Engineer: How does a helical minibinder hold on to a surface where exposed hydrophobic side chains lie among arginines and lysines? That is the problem posed by the ribonuclease P protein component of a Planctomycetota bacterium.

Target: MHEYVADNKLRKEEKLLTRAQFDVVFKGGRSAGNKRLVVHCIENQLGHPRLGLVVSTRFGNAVERNRFKRRIREVFRTHKSDIGSHDVVVLPSKRPESRTSTFDELGESLMKLIQKLASSDVQPT

Starting binder: SSADELSEERLIAIVWYLIGKMRELVRELRARKGGDEDSELSEDEIVRAFTGIRSNLNFLFEVFFPDEPRVAEAERIVRELDDEFRRVLRQ

Predicted starting complex, target first:
């Protein structure tokens, strides 16, 4: 018996890939944040969510930046149905808690922020 | 590959784009309060747009490190525009 083990990467269609896609979220979307994360979010028409990550080189070295990205991707991948049809950009806060928090703390922060933004679905455009 | 690195220069450009939109909304509100009915936006639409942009900027400021000299200037300008918007709204 072979059990499929999904990797921690997102499928191509689940990623924001272009500058223009990020711009749409930042210029037209809504945002929320806490001491750990900032999230920008806009509804899409795809029937599934997409994730973009923006991590400054000032956040940490390559190992630290990649660890943050992997943790956020894992939370996103395991909660896609809760996110729904939204494009979501996640950034670490400048505050130390973006680096010092546990996986569970980051995951809880991310999903609370996304849920807050997704439940407020009226978009000024 | 993944587009997981958006430059700080691009985020700054987005900040200035949003500040420009705030200035436009202050001008629209001022014109409307002065009796000019050329605007296609209602007062409520102007307030919602301004509040949304203000919120986006507040959260974008939370991602810049303190040694970014443009953050303090942009934050000051946003506060001044917010203060001006509130004064005009109360007229």
């Amino acid at each position: 018996m072979h059990e499929y083990v999904a990797d921690n990467k997102l499928r191509k269609e689940e990623k924001l890939l272009t500058r223009a896609q990020f711009d749409v979220v930042f210029k037209g979307g809504r945002s929320a944040g806490n001491k750990r994360l900032v999230v920008h979010c806009i509804e899409n028409q795809l029937g599934h969510p997409r994730l973009g990550l923006v991590v400054s080189t000032r956040f940490g070295n390559a190992v630290e930046r990649n660890r943050f990205k992997r943790r956020i991707r894992e939370v996103f991948r395991t909660h896609k149905s809760d996110i729904g049809s939204h494009d979501v950009v996640v950034l670490p806060s400048k505050r130390p808690e973006s680096r010092t928090s546990t996986f569970d703390e980051l995951g809880e922060s991310l999903m609370k922020l996304i849920q807050k933004l997704a439940s407020s679905d009226v978009q000024p455009t | 590959s993944s587009a997981d690195e958006l430059s700080e220069e691009r985020l700054i450009a987005i900040v200035w784009y949003l500040i420009g939109k705030m200035r436009e909304l202050v001008r629209e509100l001022r014109a409307r309060k002065g009796g000019d009915e050329d605007s296609e936006l209602s007062e409520d639409e102007i307030v919602r747009a301004f509040t949304g942009i203000r919120s986006n900027l507040n959260f974008l400021f939370e991602v810049f490190f303190p040694d970014e000299p443009r953050v303090a200037e942009a934050e000051r300008i946003v506060r001044e525009l917010d203060d001006e918007f509130r004064r005009v709204l109360r007229q």

Analyst: Every structure and outcome here is computed, with no binding measurements behind it. At the start, the binder's first two helices pack around target F26, while its acidic residues pair with basic ones nearby.

Engineer: The first round is L18A/F59M/F65D. How does it fare?

Analyst: It comes out behind in the prediction. In helix 2, methionine keeps the phenylalanine's contacts with target S31 and A32 but misses G33. Loop residue 65 gives up its packing against target R58 and F59, and binder D67 loses its salt bridge to that arginine. Binder L18 only grazes the target, so the other two mutations are likelier causes.

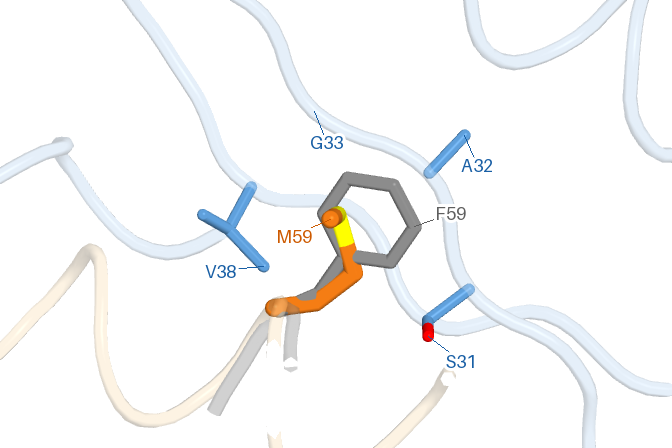
F59M beside target S31, A32 and G33, with the old side chain gray, the new one orange and target residues blue. The close-ups each come from a single predicted structure, whose polar contacts are dashed; the text follows the consensus of the predictions, so the two can differ.

Engineer: What about R10Y/Y17F, in helix 1?

Analyst: It is predicted to be strongly advantageous and becomes the working design. Binder R10 pairs with target D23 but sits near the like charges of R19 and K27. Tyrosine hydrogen-bonds to target D23's side chain and backbone and lies against R19, F22 and F26. Trading repulsion for packing plausibly helps, though Y17F, which keeps contact with target K27, may share the credit.

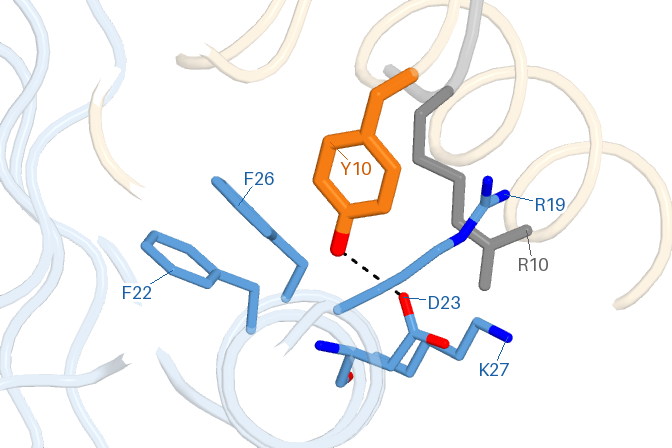
R10Y among target R19, F22, D23, F26 and K27.

Engineer: And V47T/E62L, in helix 2?

Analyst: The pair is predicted to be tolerated, without gain, and is not kept. Leucine exchanges a salt bridge to target R95 for packing against V38, perhaps an even trade, and the backbone hydrogen bond to target K94 survives. Binder position 47 makes no lasting contact.

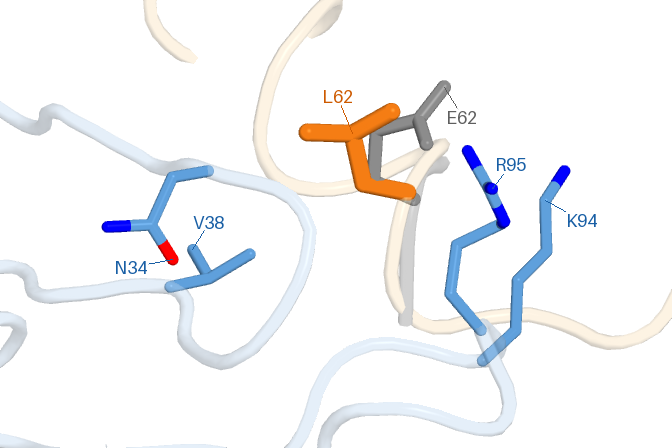
E62L near target V38, K94 and R95.

Engineer: What does D4N/E8P do near the start of helix 1?

Analyst: It comes out level in the prediction. Binder position 4 loses its salt bridge to target R73, and position 8 lets go of target S56. Neither contact appears essential in this design.

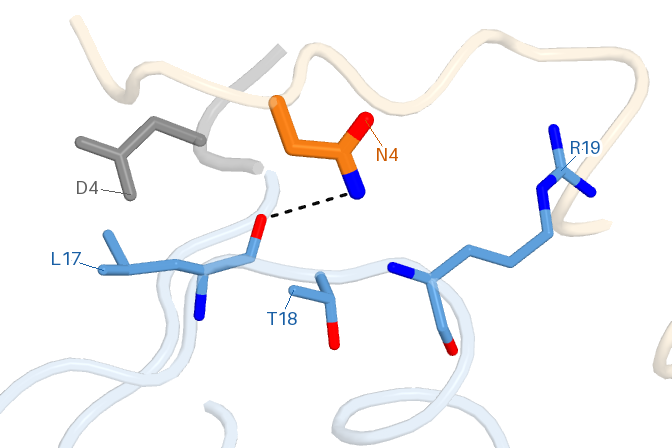
D4N near target L17 and R19, with the old binder laid onto the new pose.

Engineer: How about L11F/F65L?

Analyst: That is predicted to destabilize the complex. In helix 1, phenylalanine still meets target F26 and V54 but loses L91, while the loop's new leucine has no stable partner. The binder shifts, possibly because the ring fits poorly in leucine's place, but either mutation could be responsible.

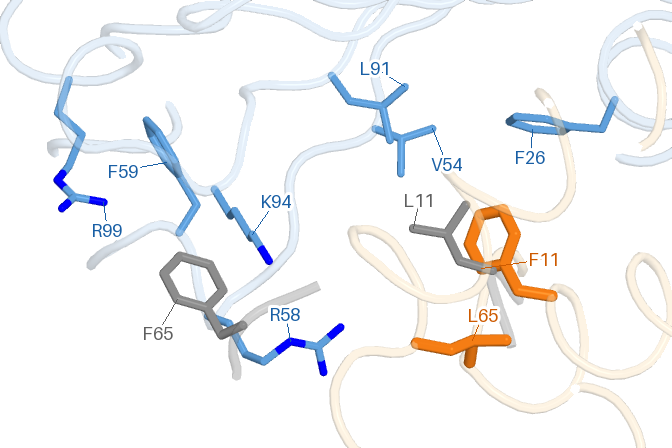
L11F/F65L with target F26, V54, R58, F59 and L91.

Engineer: And L6M/E8S/F59Y?

Analyst: The prediction is essentially unchanged. Tyrosine covers target S31 through G33 as phenylalanine does, and serine preserves the hydrogen bond to target S56. Methionine loses the leucine's packing against target F22 and V54, with no evident net cost.

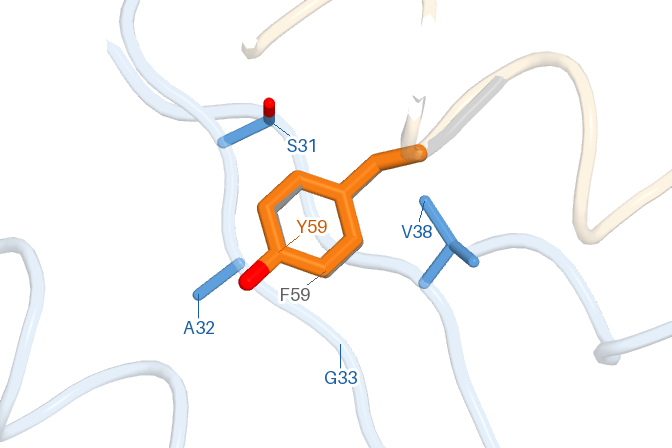
F59Y beside target S31, A32 and G33.

Engineer: L41M/F65P changes two loop residues. What follows?

Analyst: It is predicted to be tolerated, and the working design stays. Proline still rests against target R58, though no longer against target F59, and binder E62 gains a salt bridge to target K94. Binder position 41 stays out of the interface. Here, position 65 can manage without an aromatic ring.

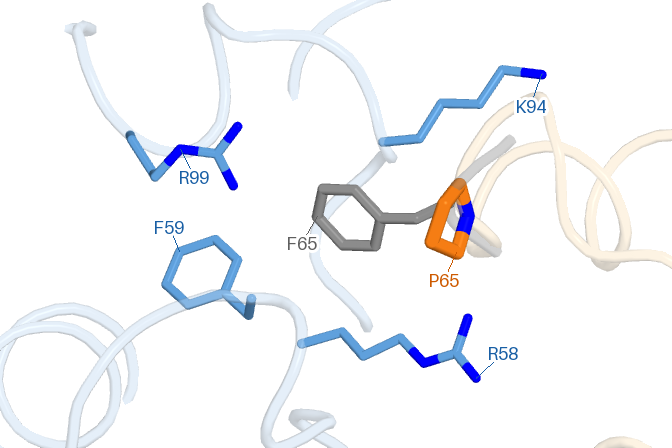
F65P near target R58, F59 and K94.

Engineer: What happens with A13W/F59Q?

Analyst: It comes out neither ahead nor behind in the prediction. Tryptophan reaches from helix 1 to target K27. Glutamine lies along target S31 and A32 and hydrogen-bonds to the G33 backbone, suggesting this strand can accept a polar partner.

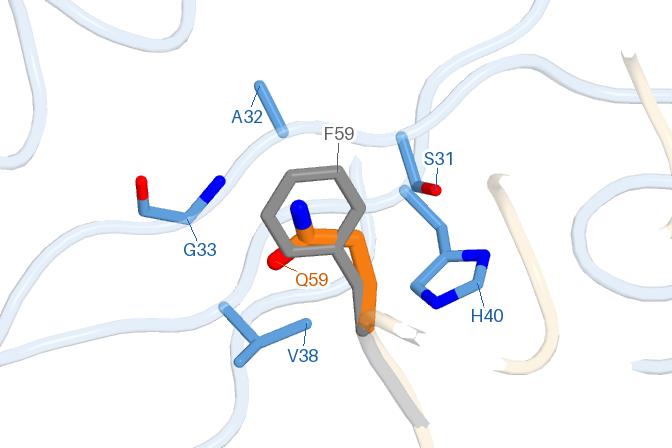
F59Q beside target S31, A32 and G33.

Engineer: And two lysines in helix 1, E8K/I14K?

Analyst: They are predicted to be severely damaging. In the working design, binder E8 hydrogen-bonds to target S56, and binder I14 rests on target F26 and K27. The variant cannot be placed reliably, so its contacts are unknown. Repulsion from the basic surface is a reasonable guess.

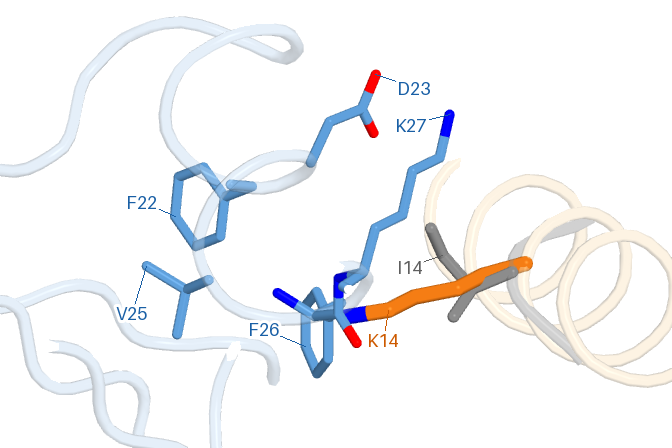
I14K near target F26 and K27, with the variant laid onto the earlier design's pose.

Engineer: Where does Y10R/I14T/F59R land?

Analyst: About level in the prediction, so it is not adopted. Arginine at binder position 10 retains only target R19, but threonine hydrogen-bonds to target D23 and touches F26. The other arginine stretches across target S31, A32, V38 and H40. These contacts may compensate for the missing tyrosine.

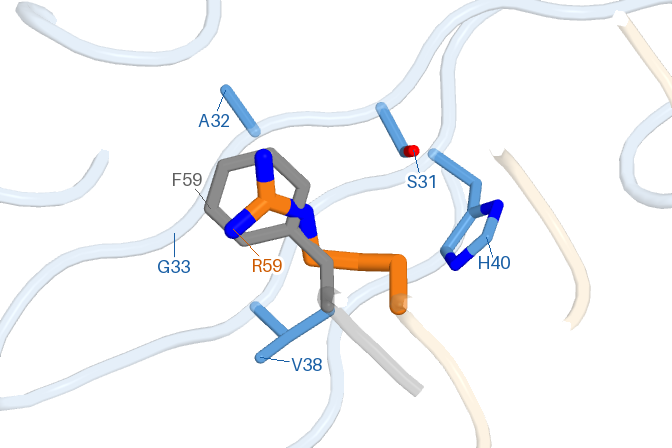
F59R with target S31, A32, V38 and H40.

Engineer: What about S2D/E62L/F64L?

Analyst: It is predicted to stabilize the complex and becomes the working design. Binder L62 again meets target V38, and loop residue L64 forms a backbone hydrogen bond with target K94. Binder D2 has no steady partner, but D4 gains a salt bridge to target R65. Since E62L was neutral alongside V47T, the gain may depend on S2D, F64L or the combination.

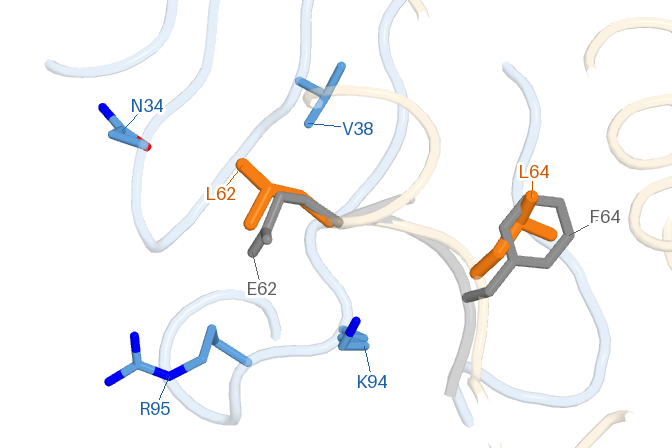
E62L/F64L near target V38, K94 and R95.

Engineer: How does Y10L/V63W compare with that?

Analyst: It falls far behind in the prediction. Leucine holds none of the tyrosine's contacts. In helix 2, valine fits against target V38 and L91, whereas tryptophan leaves V38 and extends to V54, V55, S56 and P92. The binder moves, so the added bulk, the lost tyrosine or both may unseat it.

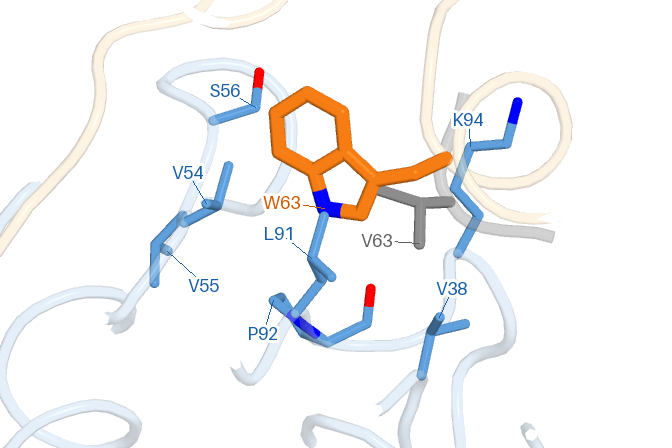
V63W among target V38, V54, S56, L91 and P92.

Engineer: And S55L/F61L/F65I?

Analyst: This round is predicted to be very damaging. Binder positions 61 and 65 both lose target K94, although isoleucine still touches R58. Position 55 only brushes target S31 either way. Binder N56 also loses its bond to the S31 backbone, and binder L62 leaves target V38, suggesting helix 2 sits less snugly.

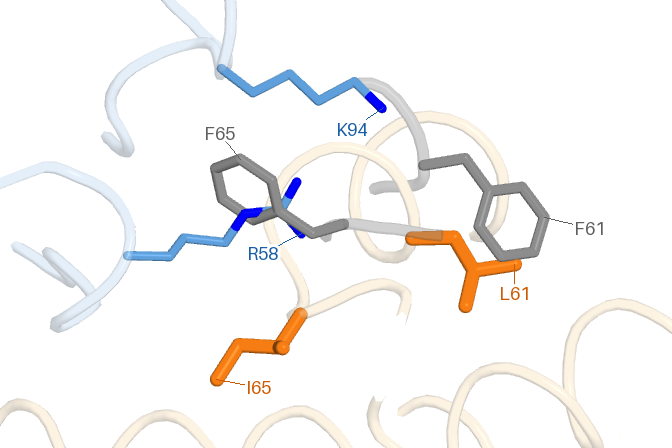
F61L/F65I beside target R58 and K94.

Engineer: What comes of F17Y/F59V/F65A?

Analyst: It is predicted to destabilize the complex greatly. Tyrosine keeps contact with target K27, but valine no longer reaches target G33 and alanine loses target K94. The shorter side chains may leave too little packing, though the restored hydroxyl could also matter.

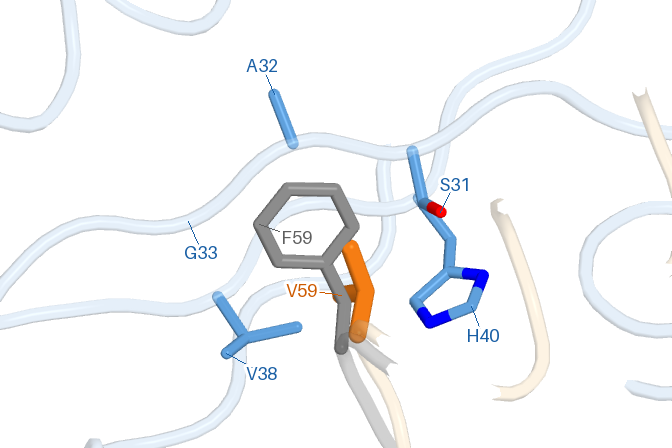
F59V near target S31, A32, G33 and V38.

Engineer: And D4L/I14P/F59L?

Analyst: The prediction puts it far behind. Binder position 4 loses its salt bridges to target R65 and K69, and position 59 loses target G33. Proline keeps target F26 but drops K27 and, lacking an amide hydrogen, may distort helix 1. The binder shifts, and its Y10 stops hydrogen-bonding to target D23.

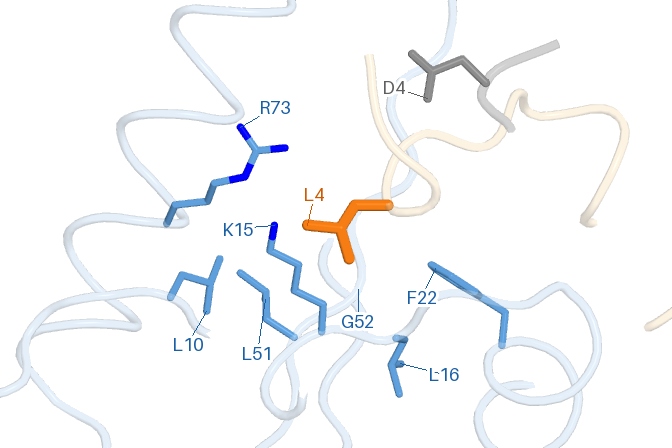
D4L near target K15, L16 and R73, with the old binder laid onto the new pose.

Engineer: What does L18H/F65P/R79A do?

Analyst: It is predicted to be damaging. Histidine adds a hydrogen bond from helix 1 to the target F26 backbone, but proline loses target K94, as does the backbone of binder L62. F65P may cost more now that the phenylalanine packs against that lysine. Binder position 79, in helix 3, has no steady target contact to explain any effect.

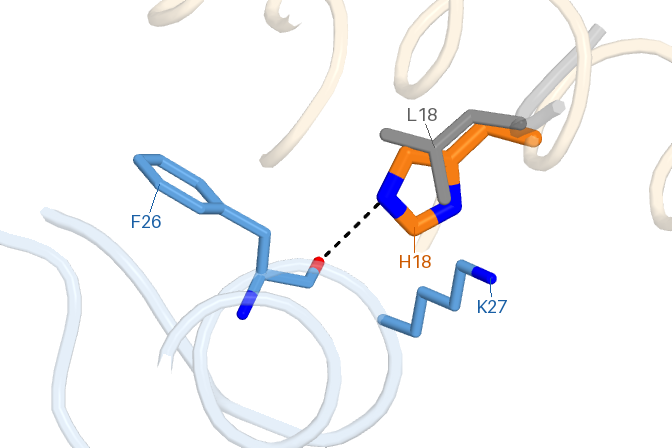
L18H beside target F26 and K27.

Engineer: Which design is best overall?

Analyst: The one carrying S2D/R10Y/Y17F/E62L/F64L, which comes out far ahead of the start with a confidently predicted interface.

Final binder: SDADELSEEYLIAIVWFLIGKMRELVRELRARKGGDEDSELSEDEIVRAFTGIRSNLNFLFLVLFPDEPRVAEAERIVRELDDEFRRVLRQ

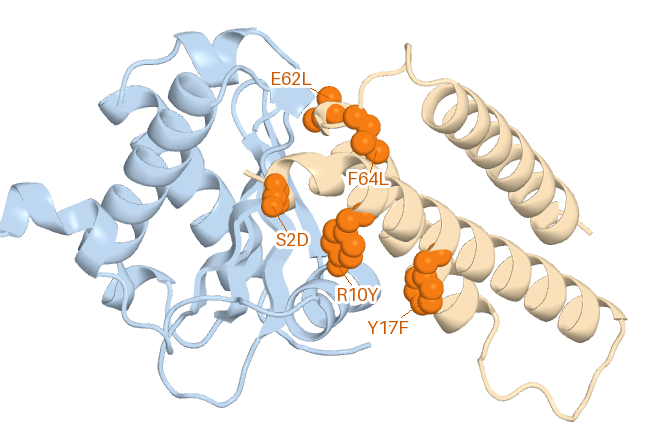
The final complex, with the target pale blue, the binder pale orange and side chains that differ from the start as orange spheres.

Engineer: So what does this target want from a binder?

Analyst: The predictions favor hydrophobic cover around target F26 from binder Y10, L11, I14 and L60, with F17 against target K27. They also favor a hydrogen-bond partner for target D23, supplied by Y10 or, in one combination, T14. On helix 2, binder N56 bonds to target G29 and S31, while aliphatic L62 and V63 meet target V38. Binder position 59 accepts aromatic or long polar side chains. Around the following loop, the favored arrangement holds target K94 through backbone bonds and binder F65, while acidic D4, E8 and D67 face the target's positive charges.

Because the mutations come in groups, individual blame is uncertain. Still, the predictions argue against paired lysines or a central proline in helix 1, bulky rings at binder positions 11 and 63, methionine, valine or leucine at 59, and changes that release target K94.